# A helical minibinder against a UPF0340 protein

A phenylalanine sits on a helix of the target, UPF0340 protein BN990_00564, beside an alanine, a valine and a second phenylalanine. Glutamates, lysines and a histidine border this nonpolar patch, which a 63-residue minibinder covers in the starting model.

Target sequence: MTQLLDRIRQEMKILQSEWDRSGHLHDGELFVLGCSTSEISGNRIGTLGSEEIAAVIFEQLLKLREQTGVHLVFQCCEHLNRALVVERETMNRYQLQEVSVIPVPKAGGSMASFAFKHLKNPVVVETISAHAGMDIGETMIGMHLKSVAVPLRFQQRNLGGARVNAAFTRPKRIGGHRAKYPDTNSTVTESCK

Starting binder: GESKYDKVQKYLKKYLKKKGLYKAEKEDYASVIAILLKAEGKSLEEVAKIIEKMLRKEEAKEQ

Backbone model:
């Protein structure tokens, strides 16, 4: 138990370091996490509990919030229509639509229910358009990202047994080839691939 | 259902109130740290003392 939790914590620290280097997390913006604790543990009746995994992840995300000022958003499972756990302040700031439910591990998922238990003034909202997000265990967070979602290719590709995908977002472009566009932080990337 | 860590959280809250260190705004961090320390195999008493030490250290920095 202890060695595996320490590994997961260290992998989360690496992922947060990659987020910091990316420069794509900005104060006041929405960051959505989709997370399957069963994928992290390898979907086995095993030595790691879903609550302990959720605690490690939550601890590191609170540090991310402190460092970046993002508003954390936790995706529920499909049993709750992948609704989002946020703090009431976030709901109010973004004028989000509250829904009436209390997420639990069997209907909401372990990570989202842990967040609901441990966030201050937690609420569940129906939909969101997040600026950036991370998907741990292929939970389909893309439905919650603003267009246009742009993949971030981190060197750390997994958290435990779960595949990690990350994305930020950029504004849609309009106007075609005659349009002038703002620069994207001074560097021309070679390709999107 | 009740989490296997509800007992730890209740014990910690009671312990910190007796010590005059309970702050609602720090309950989230303290509760999460307590879960992780208990998962490492520490006793309830060890968890409480570690968290007390951390909170007193933070108070010293704020002075």
């Amino acid at each position: 138990m202890t060695q595996l939790l320490d590994r997961i914590r260290q992998e989360m620290k690496i992922l947060q370091s990659e987020w910091d280097r990316s420069g794509h997390l900005h104060d006041g913006e929405l960051f959505v996490l989709g997370c399957s604790t069963s994928e992290i543990s390898g979907n086995r009746i095993g030595t790691l509990g879903s609550e302990e995994i959720a605690a490690v992840i939550f601890e590191q995300l609170l540090k991310l919030r402190e460092q970046t000022g993002v508003h954390l958003v936790f995706q529920c499972c499909e049993h709750l229509n992948r609704a989002l756990v946020v703090e009431r302040e976030t709901m109010n700031r973004y004028q989000l639509q509250e829904v009436s439910v209390i997420p639990v591990p069997k209907a909401g998922g372990s990570m989202a229910s842990f967040a609901f238990k441990h966030l201050k003034n937690p609420v569940v909202v129906e939909t969101i358009s997040a600026h950036a997000g991370m998907d741990i265990g292929e939970t389909m967070i893309g439905m919650h990202l603003k267009s246009v979602a742009v993949p971030l290719r981190f060197q750390q590709r997994n958290l435990g047994g779960a595949r990690v995908n990350a994305a930020f977002t950029r504004p849609k472009r309009i106007g075609g080839h005659r349009a002038k566009y703002p620069d994207t932080n001074s560097t021309v990337t070679e390709s999107c691939k | 259902g009740e989490s296997k860590y509800d007992k730890v959280q209740k014990y910690l809250k009671k312990y910190l109130k007796k010590k005059g260190l309970y702050k609602a705004e720090k309950e989230d961090y303290a509760s999460v740290i307590a879960i992780l320390l208990k998962a490492e195999g520490k006793s309830l008493e060890e968890v409480a003392k570690i968290i007390e030490k951390m909170l007193r250290k933070e108070e010293a920095k704020e002075q």

Every structure here is a prediction, and every effect on binding is a computed judgement of the modelled interface, not a measurement. Each design alters the parent sequence, meaning the best one so far.

## The acidic pair and the nonpolar patch

The first design changes Y to R at position 5 and is a poorer predicted binder. In the parent, Y5 of the binder's first helix lies against target E51 and E52 and hydrogen-bonds to E52. Arginine complements their charge, yet the complex cannot be placed reliably, suggesting that the ring's shape matters.

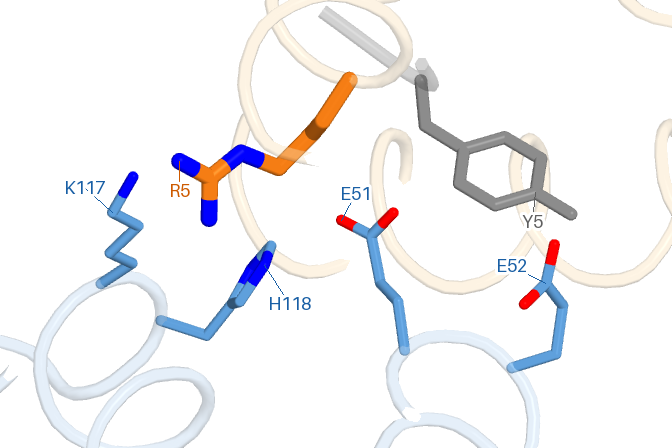
Y to R at position 5 near target E51, E52, K117 and H118, with the old side chain gray, the new one orange and target residues blue. Throughout, dashed lines are the polar contacts of just the one model drawn; some don't hold up in repeat predictions, and the text doesn't count them.

Changing L to E at position 36 gives a poorer predicted binder. L36, on the binder's third helix, rests against target A55, V56 and E59. The variant's pose is uncertain, but a carboxylate would plausibly be costly to bury beside nonpolar groups and another acid.

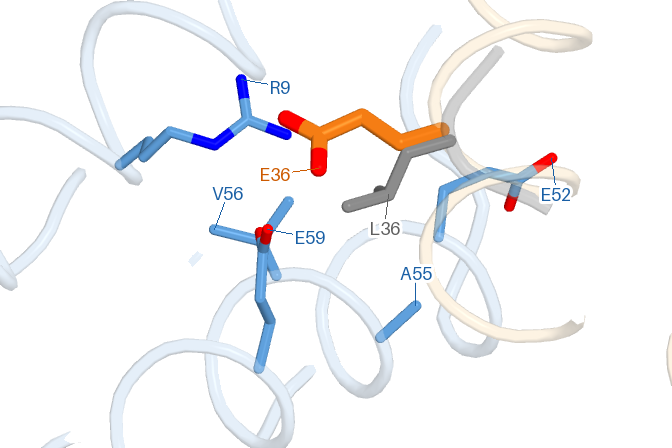
L to E at position 36, overlaid on the parent's pose near target A55, V56 and E59.

With L to F at position 36, the design is a poorer predicted binder, again without a dependable pose. Phenylalanine remains hydrophobic, but its rigid ring may not fit leucine's space against target A55 and V56.

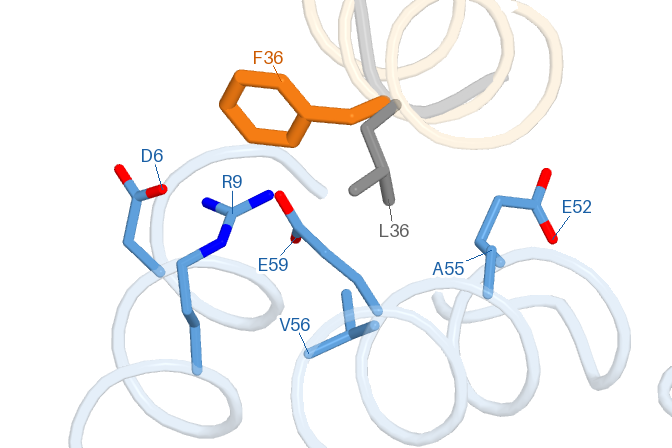
L to F at position 36, overlaid on the parent's pose near target A55, V56 and E59.

Two changes together, I to L at position 35 and L to A at position 36, yield a poorer predicted binder with no settled placement. The parent's I35 meets target F114. Leucine may reshape that contact and alanine may leave a gap over target V56, but their effects cannot be separated.

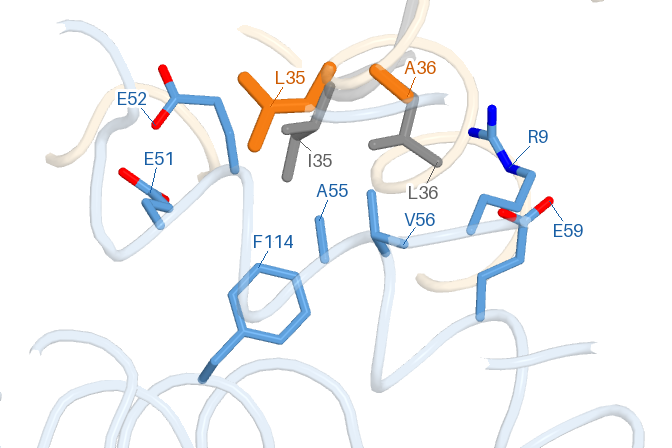
I to L at position 35 and L to A at position 36, overlaid on the parent's pose near target A55, V56 and F114.

The change of Y to E at position 5 produces a poorer predicted binder whose pose is unresolved. Glutamate would bring negative charge toward target E51 and E52. Since both charges fare badly here, losing tyrosine's flat surface and hydroxyl is the likelier common cause.

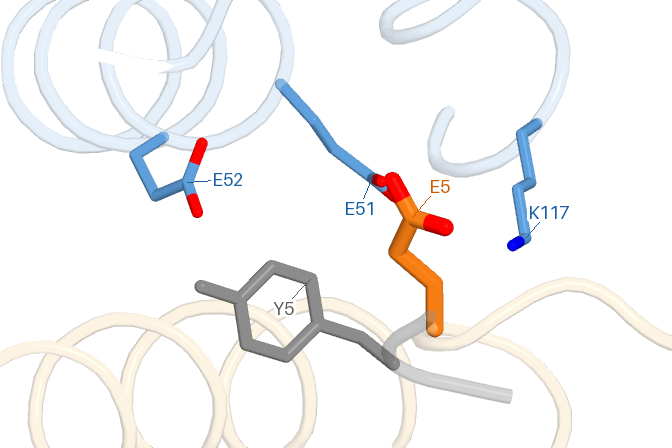
Y to E at position 5, overlaid on the parent's pose near target E51, E52 and K117.

Next door, K to L at position 4 makes a poorer predicted binder. K4, in the binder's opening loop, forms a salt bridge with target E52. Leucine cannot do so, and no trustworthy pose emerges.

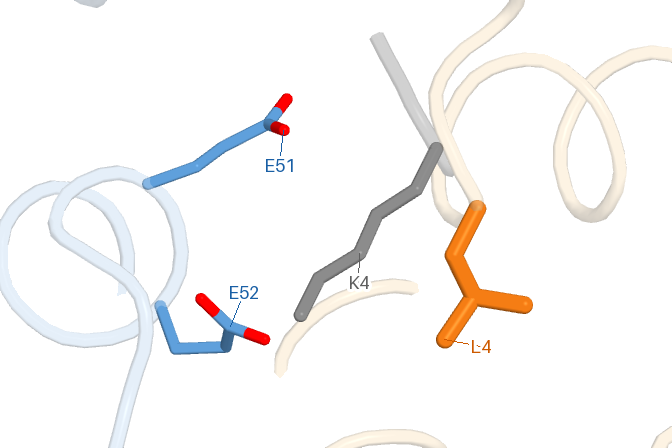
K to L at position 4, near target E51 and E52.

The design with K to I at position 4 is likewise a poorer predicted binder of uncertain placement. Neither hydrophobic shape substitutes for lysine, which points to a need for its charge beside target E52. The starting sequence remains the parent.

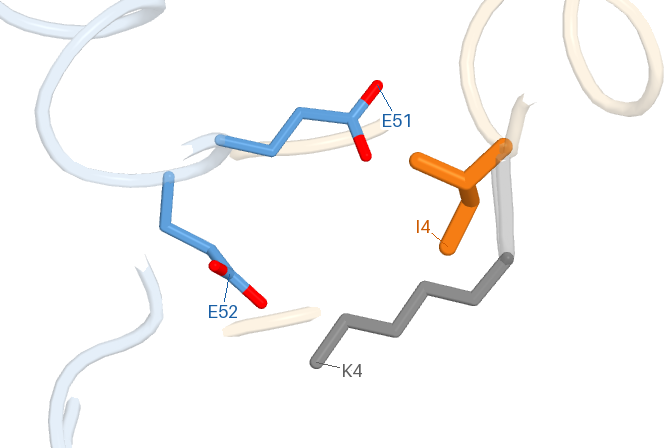
K to I at position 4, overlaid on the parent's pose near target E51 and E52.

## The edge by H118 and K120

Changing E to S at position 25, in the binder's second helix, gives a poorer predicted binder with no reliable pose. E25 has no lasting contact with the target, so the contacts leave this result unexplained.

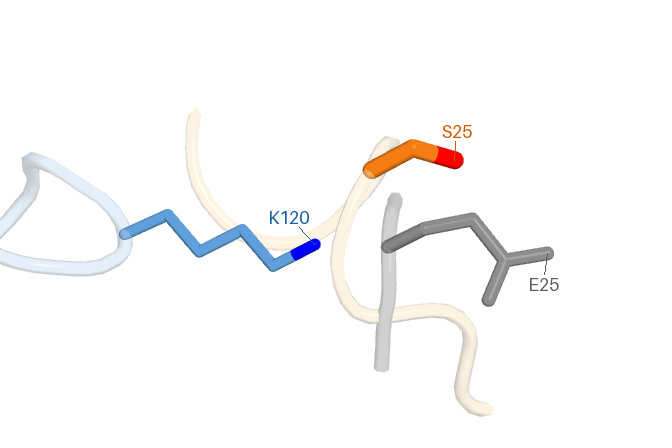
E to S at position 25, near target K120.

With D to S at position 28, the design is a better predicted binder. In the binder's loop before the third helix, D28 leans on target H118, whereas S28 hydrogen-bonds to that residue's backbone. A small neutral hydroxyl probably approaches the main chain more easily than a carboxylate. This design becomes the parent sequence.

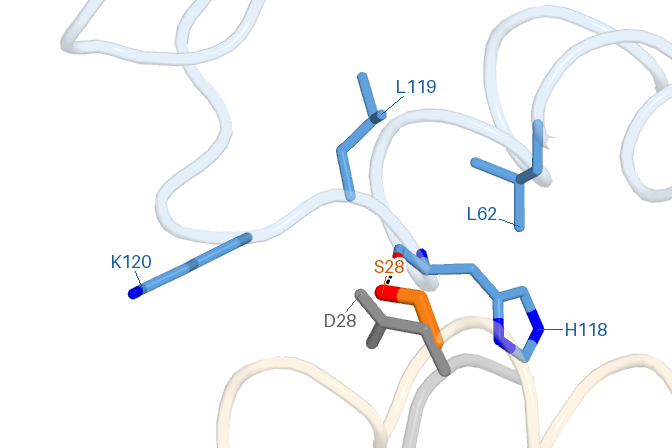
D to S at position 28, near target H118, L119 and K120.

## The third helix and its neighbours

The change of L to I at position 36 makes a far better predicted binder. Isoleucine meets the same target residues, A55, V56 and E59, while binder I35 now reaches target A55 and binder E40 forms a salt bridge with target R9. Branching nearer the backbone, at unchanged volume, seems to seat the helix more snugly. The parent sequence now carries S28 and I36.

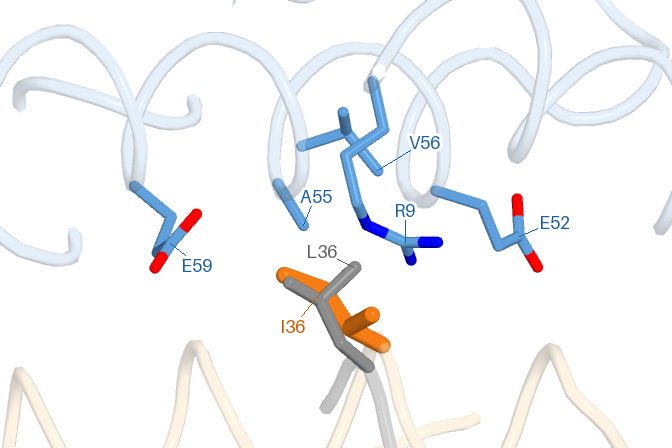
L to I at position 36, near target R9, A55, V56 and E59.

A design with Q to I at position 9 is neither a better nor a poorer predicted binder. Q9, in the binder's first helix, grazes target K117 and H118, and isoleucine only brushes H118. The position is probably too peripheral for added hydrophobicity to count.

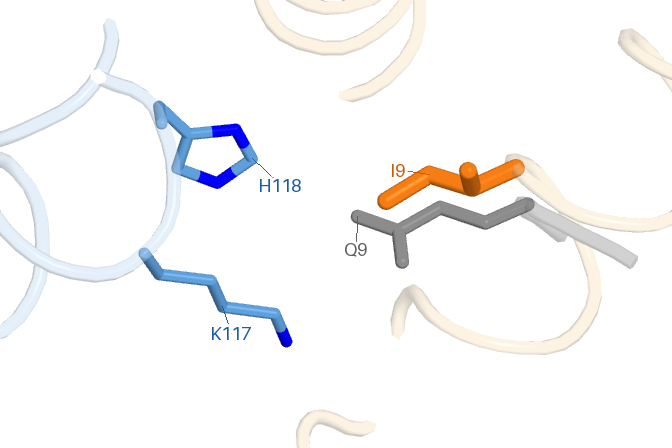
Q to I at position 9, near target K117 and H118.

Combining Q to I at position 9 with K to Y at position 38 gives about as good a predicted binder as the parent. I9 again skims target H118, and neither side chain at binder position 38, on the third helix, steadily engages the target. Binder S28 stops resting against H118, at no evident cost.

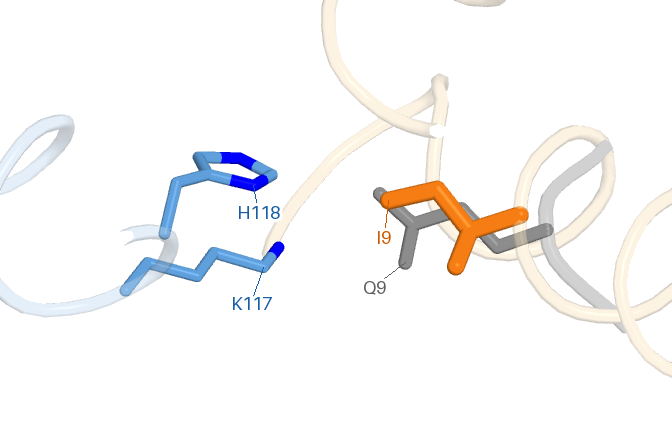
Q to I at position 9 in the paired design, near target K117 and H118.

Alone, K to Y at position 38 yields a poorer predicted binder. Tyrosine still finds no partner, while binder S28 loses its packing with target H118 and binder I35 with target A55. An indirect shift of the helix could be responsible, though the contacts do not show why I9 would offset it.

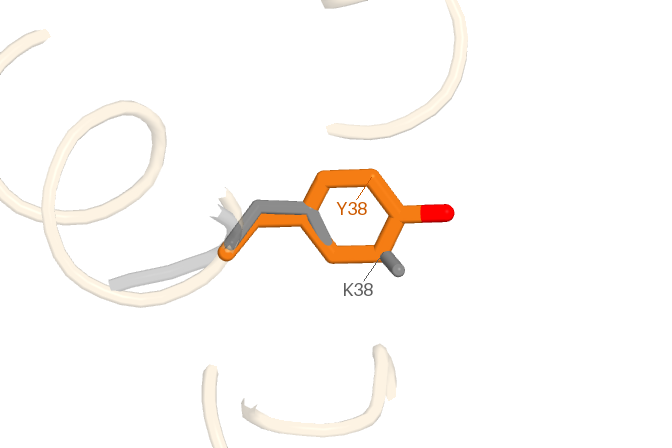
K to Y at position 38, with no target residue close enough to draw.

Pairing Q to I at position 9 with I to M at position 33 leaves a comparable predicted binder. On the third helix, methionine lies against target E59 just as isoleucine does. I9 stays marginal, and binder S28 gives up its packing with target H118. The parent sequence is retained.

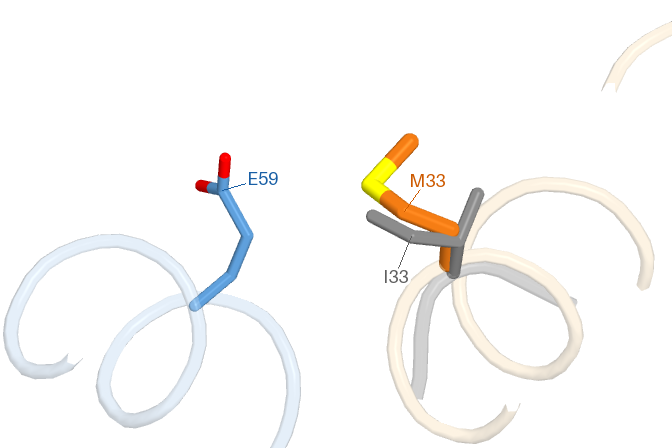
I to M at position 33, near target E59.

The change of A to G at position 34 produces a far poorer predicted binder, with no credible pose. A34 makes no persistent target contact, but glycine favors helices much less than alanine does and may loosen the third helix.

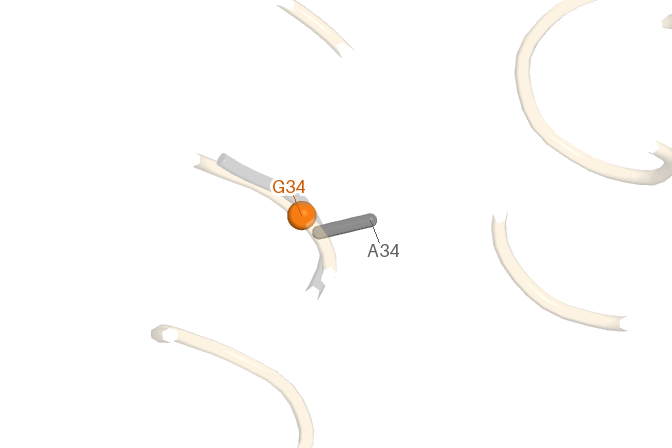
A to G at position 34, with no target residue close enough to draw.

Together, E to Y at position 25 and I to M at position 33 give a better predicted binder. Y25 has no stable target contact, and M33 keeps the contact with target E59. The differences lie elsewhere: binder K26 and S28 gain backbone hydrogen bonds with target K120, and binder Y29 settles against target F58. Meanwhile, S28 leaves target H118 and binder V32 leaves target E59.

This edge appears to reseat. The earlier neutral design containing M33 hints at a role for Y25, but neither change is tested alone. Both enter the parent sequence.

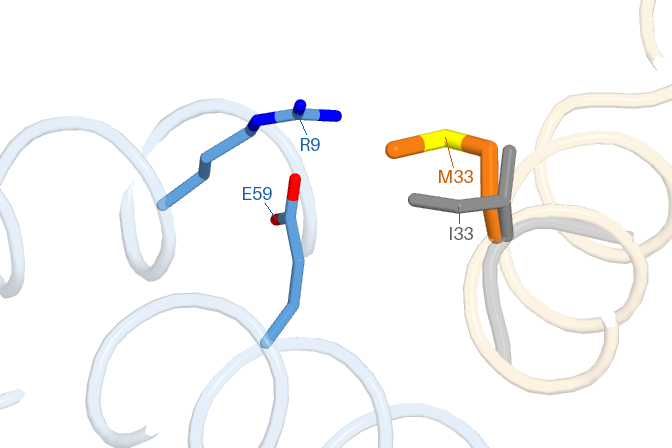
I to M at position 33 in the paired design, near target R9 and E59.

## Back at E51 and E52

Applied to this parent, Y to R at position 5 makes a far poorer predicted binder. Arginine trades tyrosine's contacts with target E52 for a salt bridge with target E51, but also presses against the like-charged target K117. Binder S3 loses its hydrogen bond to E51, and binder K4 and D6 lose their salt bridges with E52 and K117. Tyrosine apparently keeps this polar network aligned.

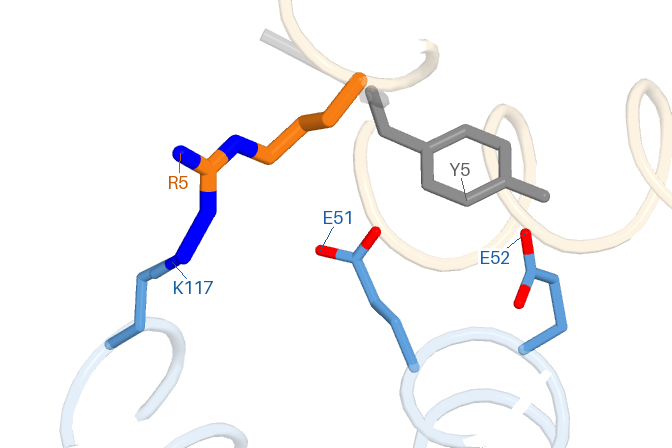
Y to R at position 5, near target E51, E52 and K117.

## What the target wants

The best design carries Y25, S28, M33 and I36. It is a far better predicted binder than the start, with a confidently modelled interface.

Final binder: GESKYDKVQKYLKKYLKKKGLYKAYKESYASVMAIILKAEGKSLEEVAKIIEKMLRKEEAKEQ

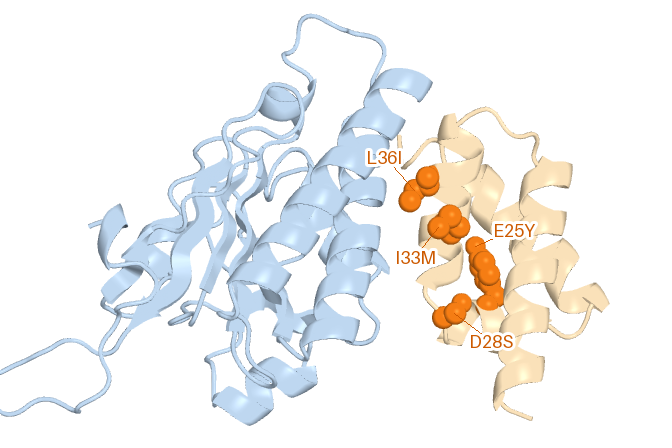
The final complex, with the target pale blue, the binder pale orange and side chains that differ from the start as orange spheres.

The predictions favor a centre of medium-sized aliphatic side chains, with binder V32, I35 and I36 covering target A55, V56, F58 and F114. Position 36 does best with isoleucine and poorly with an acid or an aromatic ring.

At the acidic edge, they favor lysine at binder position 4 and tyrosine at position 5, flanked by S3 bonding to target E51 and D6 pairing with target K117. Hydrophobic replacements at 4 and charged ones at 5 are best avoided.

At the opposite edge, serine is preferred over aspartate at binder position 28. Binder Y29 lies against target F58, L62 and K120 and hydrogen-bonds to target R65 and E87, while binder E40 pairs with target R9, although neither binder position is varied. Away from direct contact, the predictions favor keeping glycine out of position 34, in the helix that carries the nonpolar centre.